The target is the ferrous iron-binding region of desulfoferrodoxin from Desulfurobacteriaceae: MKVFGPEPEGKRKHTPVIEAPAKVKKGEWFDVKVVVGKDIAHPNTKEHWIAHISLWAGDFLVAKADLEPEKAASEVIFKVKLEETTTLTAHAYCNLHGLWHSEEVTVEVEE

The starting nanobody, numbered sequentially along its chain: QVQLQESGGGLVQAGGSLRLSCAASGSSVIILEMGWYRQAPGKEREQVAGIDIFGYTNYADSVKGRFTISRDNDTVYLQMNSLKPEDTAVYYCAAEAIRRGGSGGGFDYWGQGTQVTVSS

Co-folded model of the target and the binder:
Amino acid sequence: MKVFGPEPEGKRKHTPVIEAPAKVKKGEWFDVKVVVGKDIAHPNTKEHWIAHISLWAGDFLVAKADLEPEKAASEVIFKVKLEETTTLTAHAYCNLHGLWHSEEVTVEVEE
Amino acid sequence: QVQLQESGGGLVQAGGSLRLSCAASGSSVIILEMGWYRQAPGKEREQVAGIDIFGYTNYADSVKGRFTISRDNDTVYLQMNSLKPEDTAVYYCAAEAIRRGGSGGGFDYWGQGTQVTVSS
């Protein structure tokens, strides 16, 4: 599915939402949570589920999680380390409705 | 500048086959997903098939088992078998991309469309 941008706040079913600290220390590990179905639950059946969630730093893939239907919720916590202030985006793939991506979230990196 | 170039449309008898191709040009982007949409006269544009950068595919229920999407680098193909008159439409290639060296913000772009006509 072609992605036309995030669903509006309060209506997010496919649009992944990033939860990350606003500031982190250079070189220290921190959690980045990505949630699909934040406002409206997404189906999770063998016929209709979120098949993968990926986290991107600019144009570089940080990590991708492949999710089994019915057995894995459509949310993932990634352990991330940054060396400089970075904009994160997340992508989620629905097996029926294609790829969806988050709004940009900037994580400030301090020394 | 990015562009999509479709080819392979035409007239075919019911039960026949066509293969659509769509080539993306532009070295400044990473294409995250490519796919096909169609629009019949008097109808809204509908999703047909998509394939993402990792090779995951999606299909509309009306084409499952008859159509196969595939991707080779920045070219996407749609193999359309067992065509029916209701498959008659303008078929549009579409892509979602991010810019190399950019923040990861995505954008969509579309081809001009190619006519597929299935006669009974």
């Amino acid at each position: 599915m072609k992605v036309f941008g995030p669903e509006p706040e309060g209506k997010r079913k496919h649009t992944p939402v990033i939860e990350a600290p606003a500031k982190v220390k250079k070189g220290e590990w921190f959690d980045v949570k990505v949630v699909v179905g934040k406002d409206i639950a997404h189906p999770n059946t063998k016929e209709h589920w979120i098949a993968h969630i990926s986290l991107w730093a600019g144009d570089f893939l940080v990590a991708k999680a492949d999710l089994e239907p019915e057995k894995a919720a459509s949310e993932v916590i990634f352990k991330v380390k940054l060396e400089e202030t970075t904009t994160l985006t997340a992508h989620a793939y629905c097996n029926l409705h294609g790829l969806w991506h988050s709004e940009e979230v900037t994580v400030e990196v301090e020394e | 500048q990015v562009q999509l170039q479709e080819s392979g449309g035409g007239l075919v008898q019911a039960g026949g086959s066509l293969r659509l191709s769509c080539a993306a040009s532009g070295s400044s982007v990473i294409i995250l997903e490519m796919g096909w949409y169609r629009q019949a006269p008097g109808k809204e544009r509908e999703q047909v098939a998509g394939i993402d950068i990792f090779g995951y595919t999606n299909y509309a229920d009306s084409v499952k088992g008859r159509f196969t999407i595939s991707r080779d680098n920045d070219t996407v193909y749609l193999q359309m078998n067992s065509l029916k008159p209701e498959d008659t439409a303008v078929y549009y290639c579409a892509a979602e991309a991010i810019r190399r060296g950019g923040s990861g913000g995505g954008f969509d772009y579309w081809g001009q469309g190619t006519q597929v006509t299935v006669s009974s």

Every structure and binding effect described here is computed, not measured.

In which direction does E33N+Y56I+N58F+S103R push predicted binding? Sharply downward. No reliable pose emerges, so only the old contacts offer clues. Binder E33 in CDR1 hydrogen-bonds to the backbone of target L99, Y56 and N58 in CDR2 to target Y93, and S103 in CDR3 to target E104. Disturbing so many polar contacts may be too much, and the starting design remains the template.

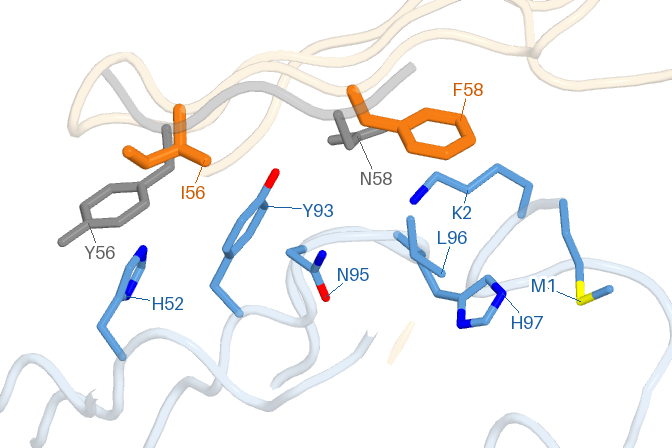
N58F and Y56I near target H52, Y93 and L96, with old side chains gray, new ones orange and target residues blue. Throughout, dashed lines are the polar contacts of just the one model drawn; the text counts only contacts that most of the models share.

If only candidates that improve predicted binding are kept, does L32V+G105I qualify? It does; predicted binding goes up. The smaller V32 in CDR1 keeps target L99 but gives up W56 and H91. In CDR3, I105 rests against target T89, H101 and E104, while binder G102 gains a backbone bond to target D59. A better-seated loop may explain the gain, and this becomes the template.

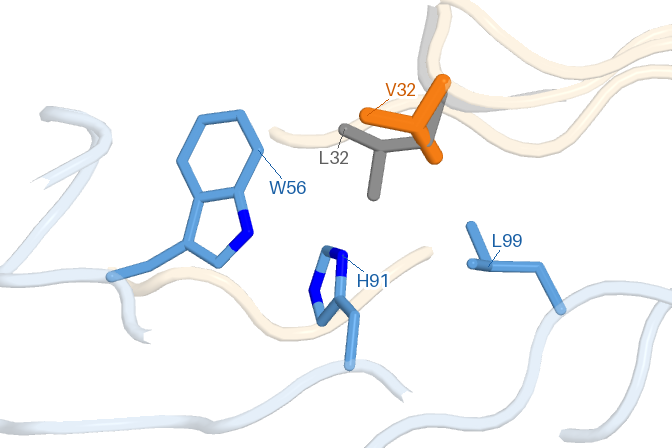
L32V beside target W56, H91 and L99.

Is G106P+D108G likely to make the binder stickier? Yes, the prediction is stickier. In CDR3, proline sits against target H101, which glycine only grazed, and position 108 gives up a marginal touch on target K2 and V3. Binder V32 also regains target W56. Proline restricts the backbone and may steady the loop, though either change could be responsible. Both join the template.

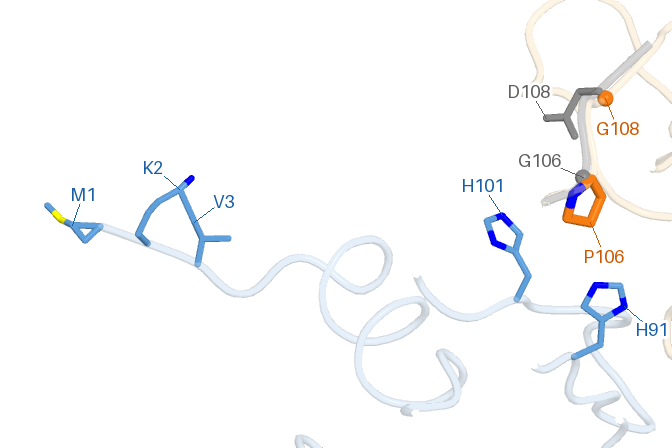
G106P and D108G near target K2, V3 and H101.

Is the G50V+Y56K candidate predicted to bind worse? Yes, much worse. Binder Y56 lies against target A51, H52 and Y93 and hydrogen-bonds to D66 and Y93; lysine keeps only a contact with Y93. V50, also in CDR2, makes no lasting contact. A flexible charged chain seems a poor substitute for the ring.

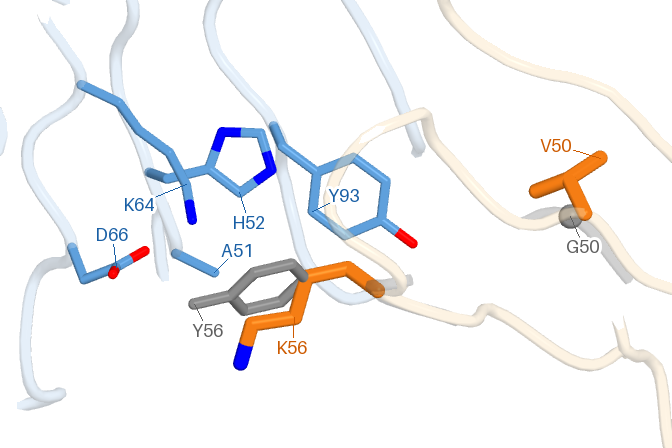
Y56K and G50V near target H52, D66 and Y93.

Is N58V+I98L predicted to bind less well than the template? No, comparable binding is predicted. V58 trades hydrogen bonds to target Y93 for close contact with Y93, N95 and L96. In CDR3, leucine at 98 keeps target W56 but loses D59. Gains and losses may cancel, and the template stays.

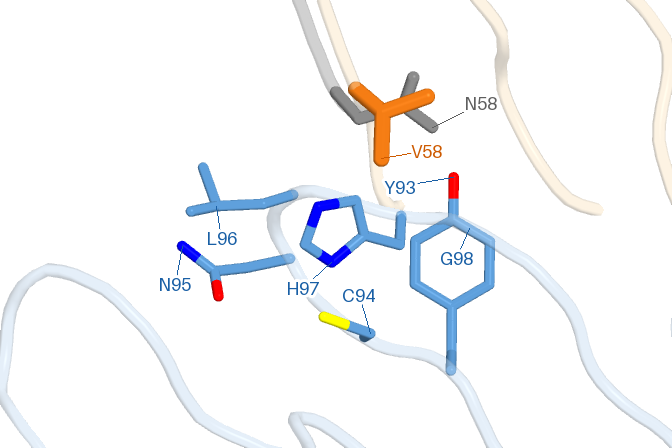
N58V beside target Y93, N95 and L96.

Would swapping the template for D52I+Y56I+T57N+G104N improve predicted binding? No, it is a large setback, with no trustworthy pose. Isoleucines cannot make the side-chain hydrogen bonds from binder D52 to target H52 and binder Y56 to target D66. Binder T57 has little contact to lose, but asparagine may disturb the backbone bonds from binder G104 to target G58 and H91.

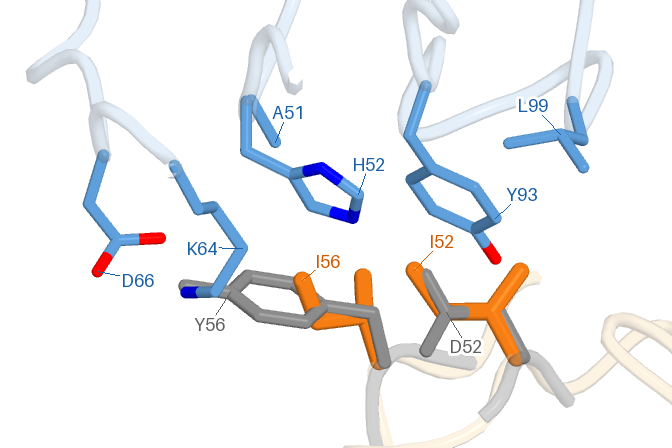
Y56I and D52I, laid onto the template's pose, near target H52, D66 and Y93.

Which way does G102Y+G104D move predicted binding? Steeply down. These CDR3 glycines bond through their backbones to target G58, D59 and H91, and their replacements only brush the surface. Side chains may prevent that close approach, and aspartate also brings a negative charge near target E104.

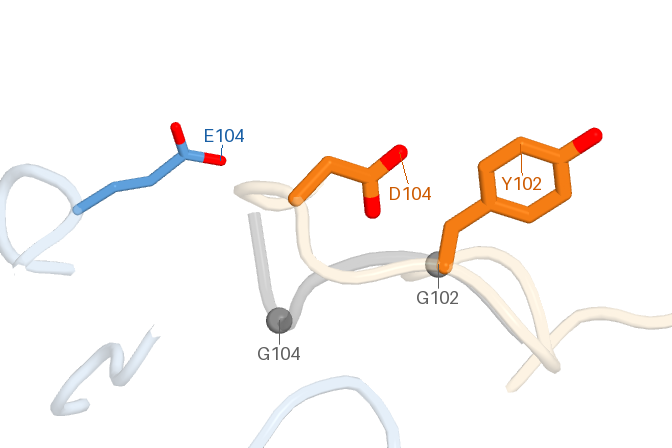
G104D and G102Y near target E104, with the old binder laid onto the new pose.

With a budget only for predicted improvements, does F54W+E96D make the cut? It doesn't; computed binding is about flat. Tryptophan in CDR2 meets the same target H52, L61 and K64 as phenylalanine, suggesting that either ring serves. Binder position 96 in CDR3 stays on the fringe with either acid.

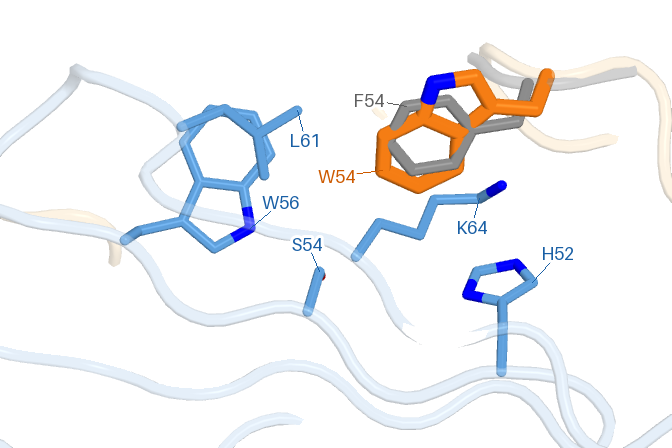
F54W beside target H52, L61 and K64.

Is G101R+G104R expected to make the binder stickier? No, less sticky. Binder R104 reaches target G58, D59, T89 and E104, and binder R100 gains a salt bridge to target D59. However, the backbone bonds from binder 101 and 102 to D59 disappear. Complementary charge apparently does not repay the loss of the loop's original fit.

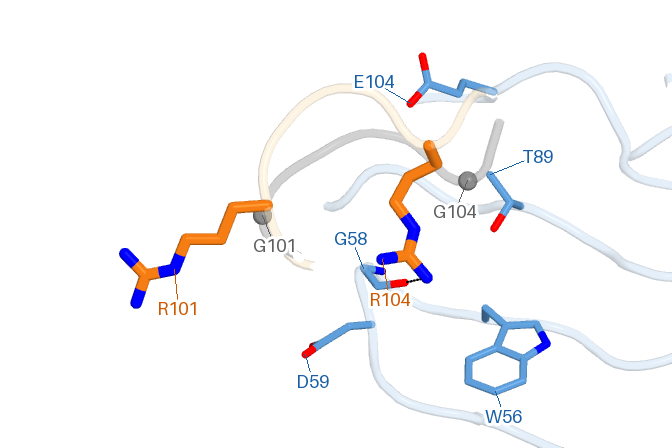
G104R and G101R near target G58, D59 and E104, with the old binder laid onto the new pose.

Does the prediction have G101Y+S103Y binding worse? Yes, worse. Binder Y101 preserves the backbone bond to target D59, while Y103 replaces serine's hydrogen bond to target E104 with contact against T87 and E104. The lost bond or the added bulk could be the cost.

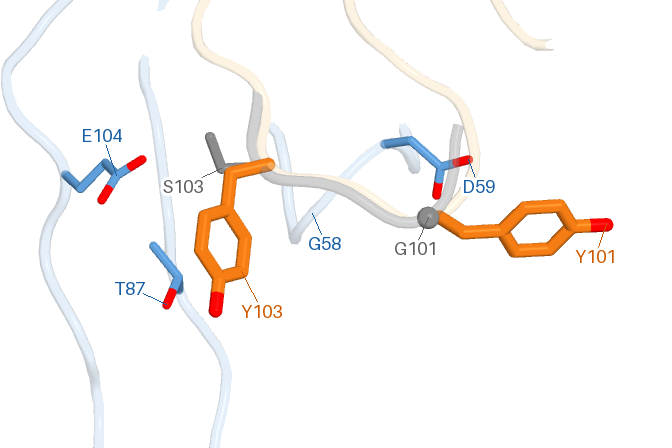
S103Y and G101Y near target D59, T87 and E104.

Is G55E+E96I+I105R+G108D expected to bind less well than the template? Yes, far weaker binding is expected. Binder E55 in CDR2 makes no lasting contact, I96 meets target L99, and D108 meets target M1 and V3. Binder R105 keeps target E104 but loses H101, and the glycines at 102 and 104 lose their backbone bonds. A dislodged CDR3 is a plausible cause.

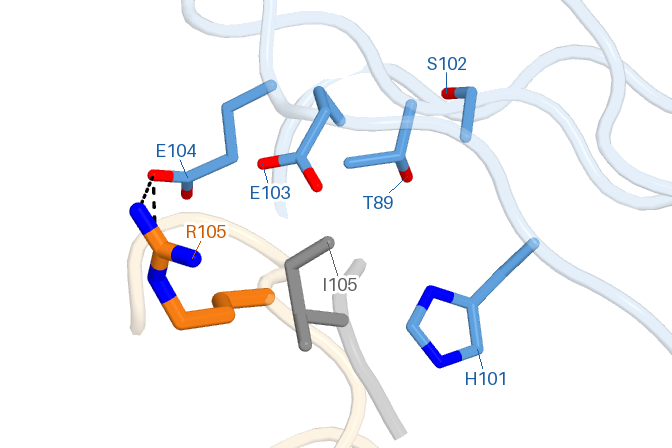
I105R near target H101 and E104.

Would trading the template for V32L+R99S+G104R+I105G help predicted binding? No, it hurts badly. Binder L32 exchanges target L99 for H91, and position 99 in CDR3 stays peripheral. Binder R104 finds no stable partner, and G105 loses isoleucine's hold on target H101 and E104. Again the loop's backbone bonds at 102 and 104 are gone.

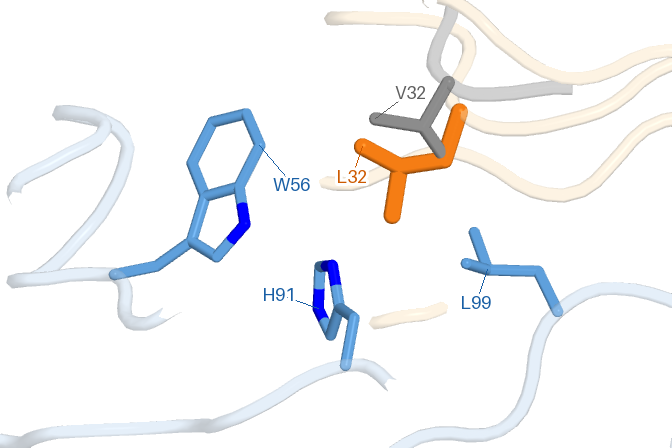
V32L beside target W56, H91 and L99.

Where does I98D+G101A send predicted binding? Far downward, and no dependable pose is found. Binder I98 leans on target W56 and D59, so aspartate would remove a hydrophobic contact and put one acid beside another. Alanine might also disturb the backbone bond from binder 101 to target D59.

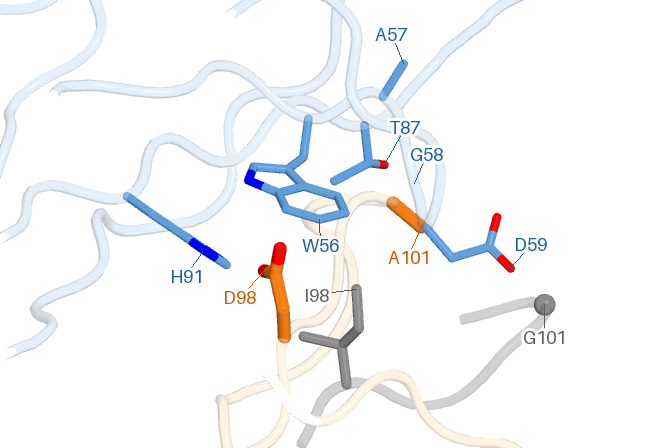
I98D and G101A, laid onto the template's pose, near target W56 and D59.

Judged by predicted binding, does S28G+N58H+E96I+A97V earn a place? It does; modelled binding rises. Binder H58 retains the hydrogen bonds to target Y93 and spreads across Y93, L96, H97 and G98. Binder I96 settles against the hydrophobic target V3 and F4, while G28 in CDR1 and V97 in CDR3 make no lasting contact. The added packing probably helps, though E96I also appeared in a candidate predicted to be much weaker. All four changes enter the template.

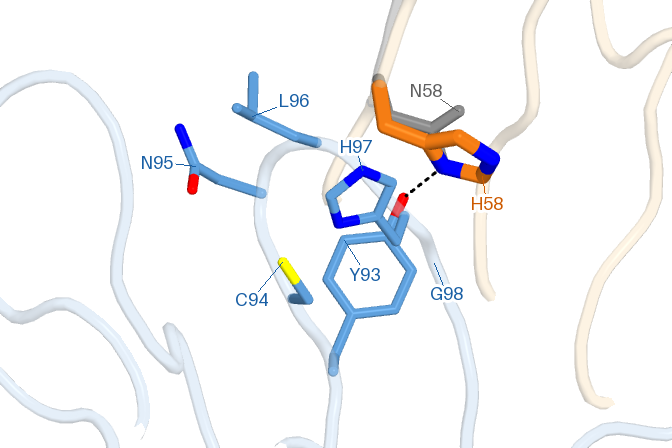
N58H beside target Y93, L96, H97 and G98.

Is Y56R+P106H likely to make the binder stickier? No, it is predicted to be far less sticky, with no credible pose. Arginine could in principle pair with target D66, but it sacrifices the tyrosine ring against target A51, H52 and Y93. Histidine removes the proline now nestled against target V3 and H101.

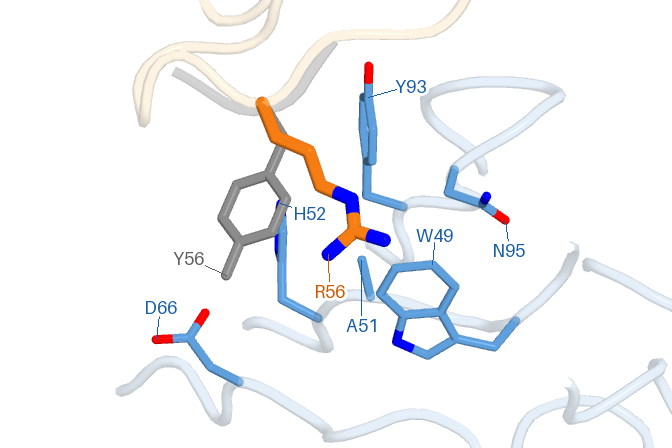
Y56R, laid onto the template's pose, near target H52, D66 and Y93.

Is D52I+I98R+S103Y+P106N computed to bind worse? Yes, much worse, and its placement is unresolved. The changes remove the side chains that hydrogen-bond to target H52 and E104, along with the hydrophobic ones facing target W56, V3 and H101. Any of these losses could matter.

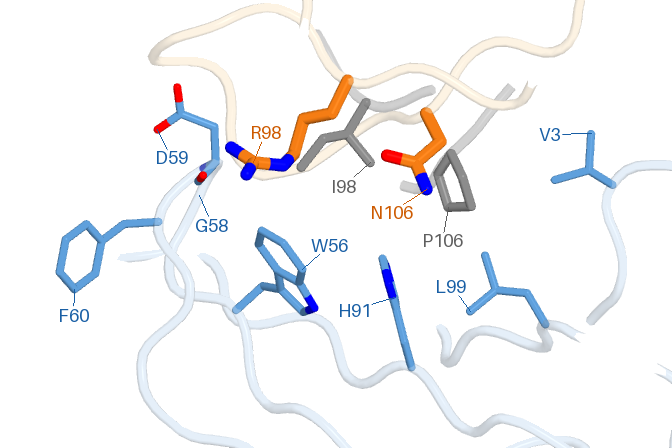
P106N and I98R, laid onto the template's pose, near target V3, W56 and D59.

Is weaker binding predicted for I51F+Y109L than for the template? Yes, far weaker binding is predicted. Binder 51 in CDR2 loses only a faint touch on target Y93, and 109 in CDR3 skims target F4 either way, so their own contacts do not explain it. Binder V32 and E33 both lose target L99, hinting at an indirect effect on loop shape.

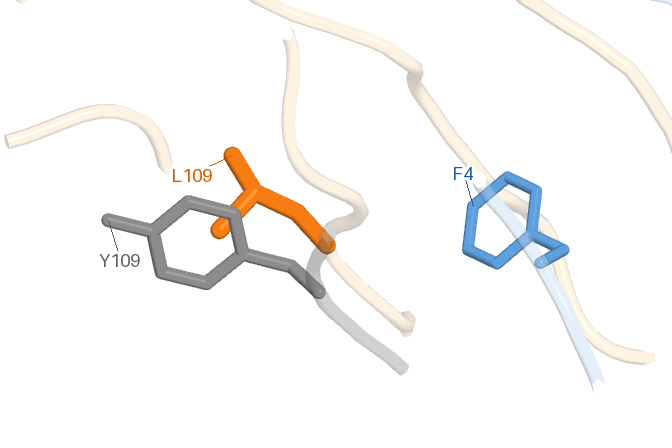
Y109L near target F4.

Would replacing the template with E33D+F54G+Y56K+G102S improve the predicted hit? No, it is a major setback. The pose shifts, and the shorter D33 loses the bond to target L99. Binder G54 abandons target H52, L61 and K64, and K56 keeps only target D66, although S102 preserves the backbone bond to target D59. Removing both CDR2 rings probably loosens that side of the interface.

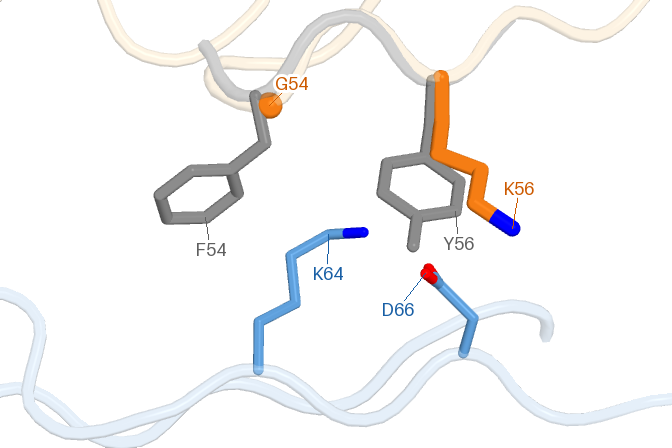
Y56K and F54G near target K64 and D66, with the old binder laid onto the new pose.

The best design carries S28G+L32V+N58H+E96I+A97V+G105I+G106P+D108G, has a confidently modelled interface, and is predicted to bind far better than the start: QVQLQESGGGLVQAGGSLRLSCAASGSGVIIVEMGWYRQAPGKEREQVAGIDIFGYTHYADSVKGRFTISRDNDTVYLQMNSLKPEDTAVYYCAAIVIRRGGSGIPFGYWGQGTQVTVSS

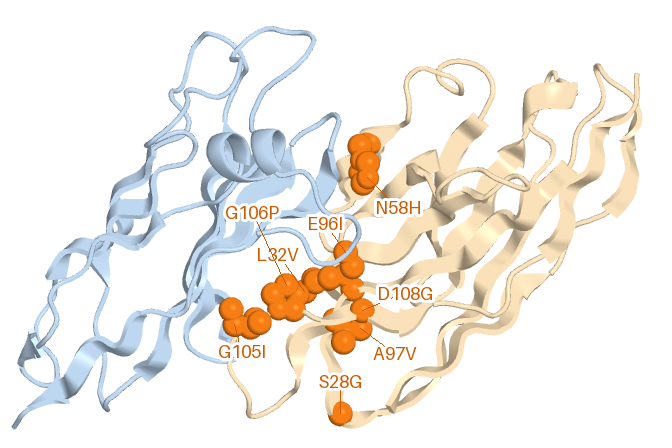
The final complex, with the target pale blue, the binder pale orange and the side chains that differ from the start as orange spheres.

What does this target want? Because changes always came in groups, the preferences are inferences. In CDR2, the predictions favor aspartate at 52 bonding to target H52, an aromatic ring at 54, tyrosine at 56 bridging target Y93 and D66, and histidine at 58 combining hydrogen bonds with packing. In CDR1, they favor valine at 32 and glutamate at 33, both engaging target L99.

In CDR3, they favor hydrophobic side chains: isoleucine at 96 against target V3 and F4, isoleucine or leucine at 98 against target W56, and isoleucine and proline at 105 and 106 against target H101. Between them, glycines at 101, 102 and 104 and serine at 103 let the loop hydrogen-bond to target G58, D59, H91 and E104. The predictions argue against replacing binder Y56, adding bulk to that glycine-rich stretch, or trading hydrophobic contacts for charges, even beside an acidic target residue.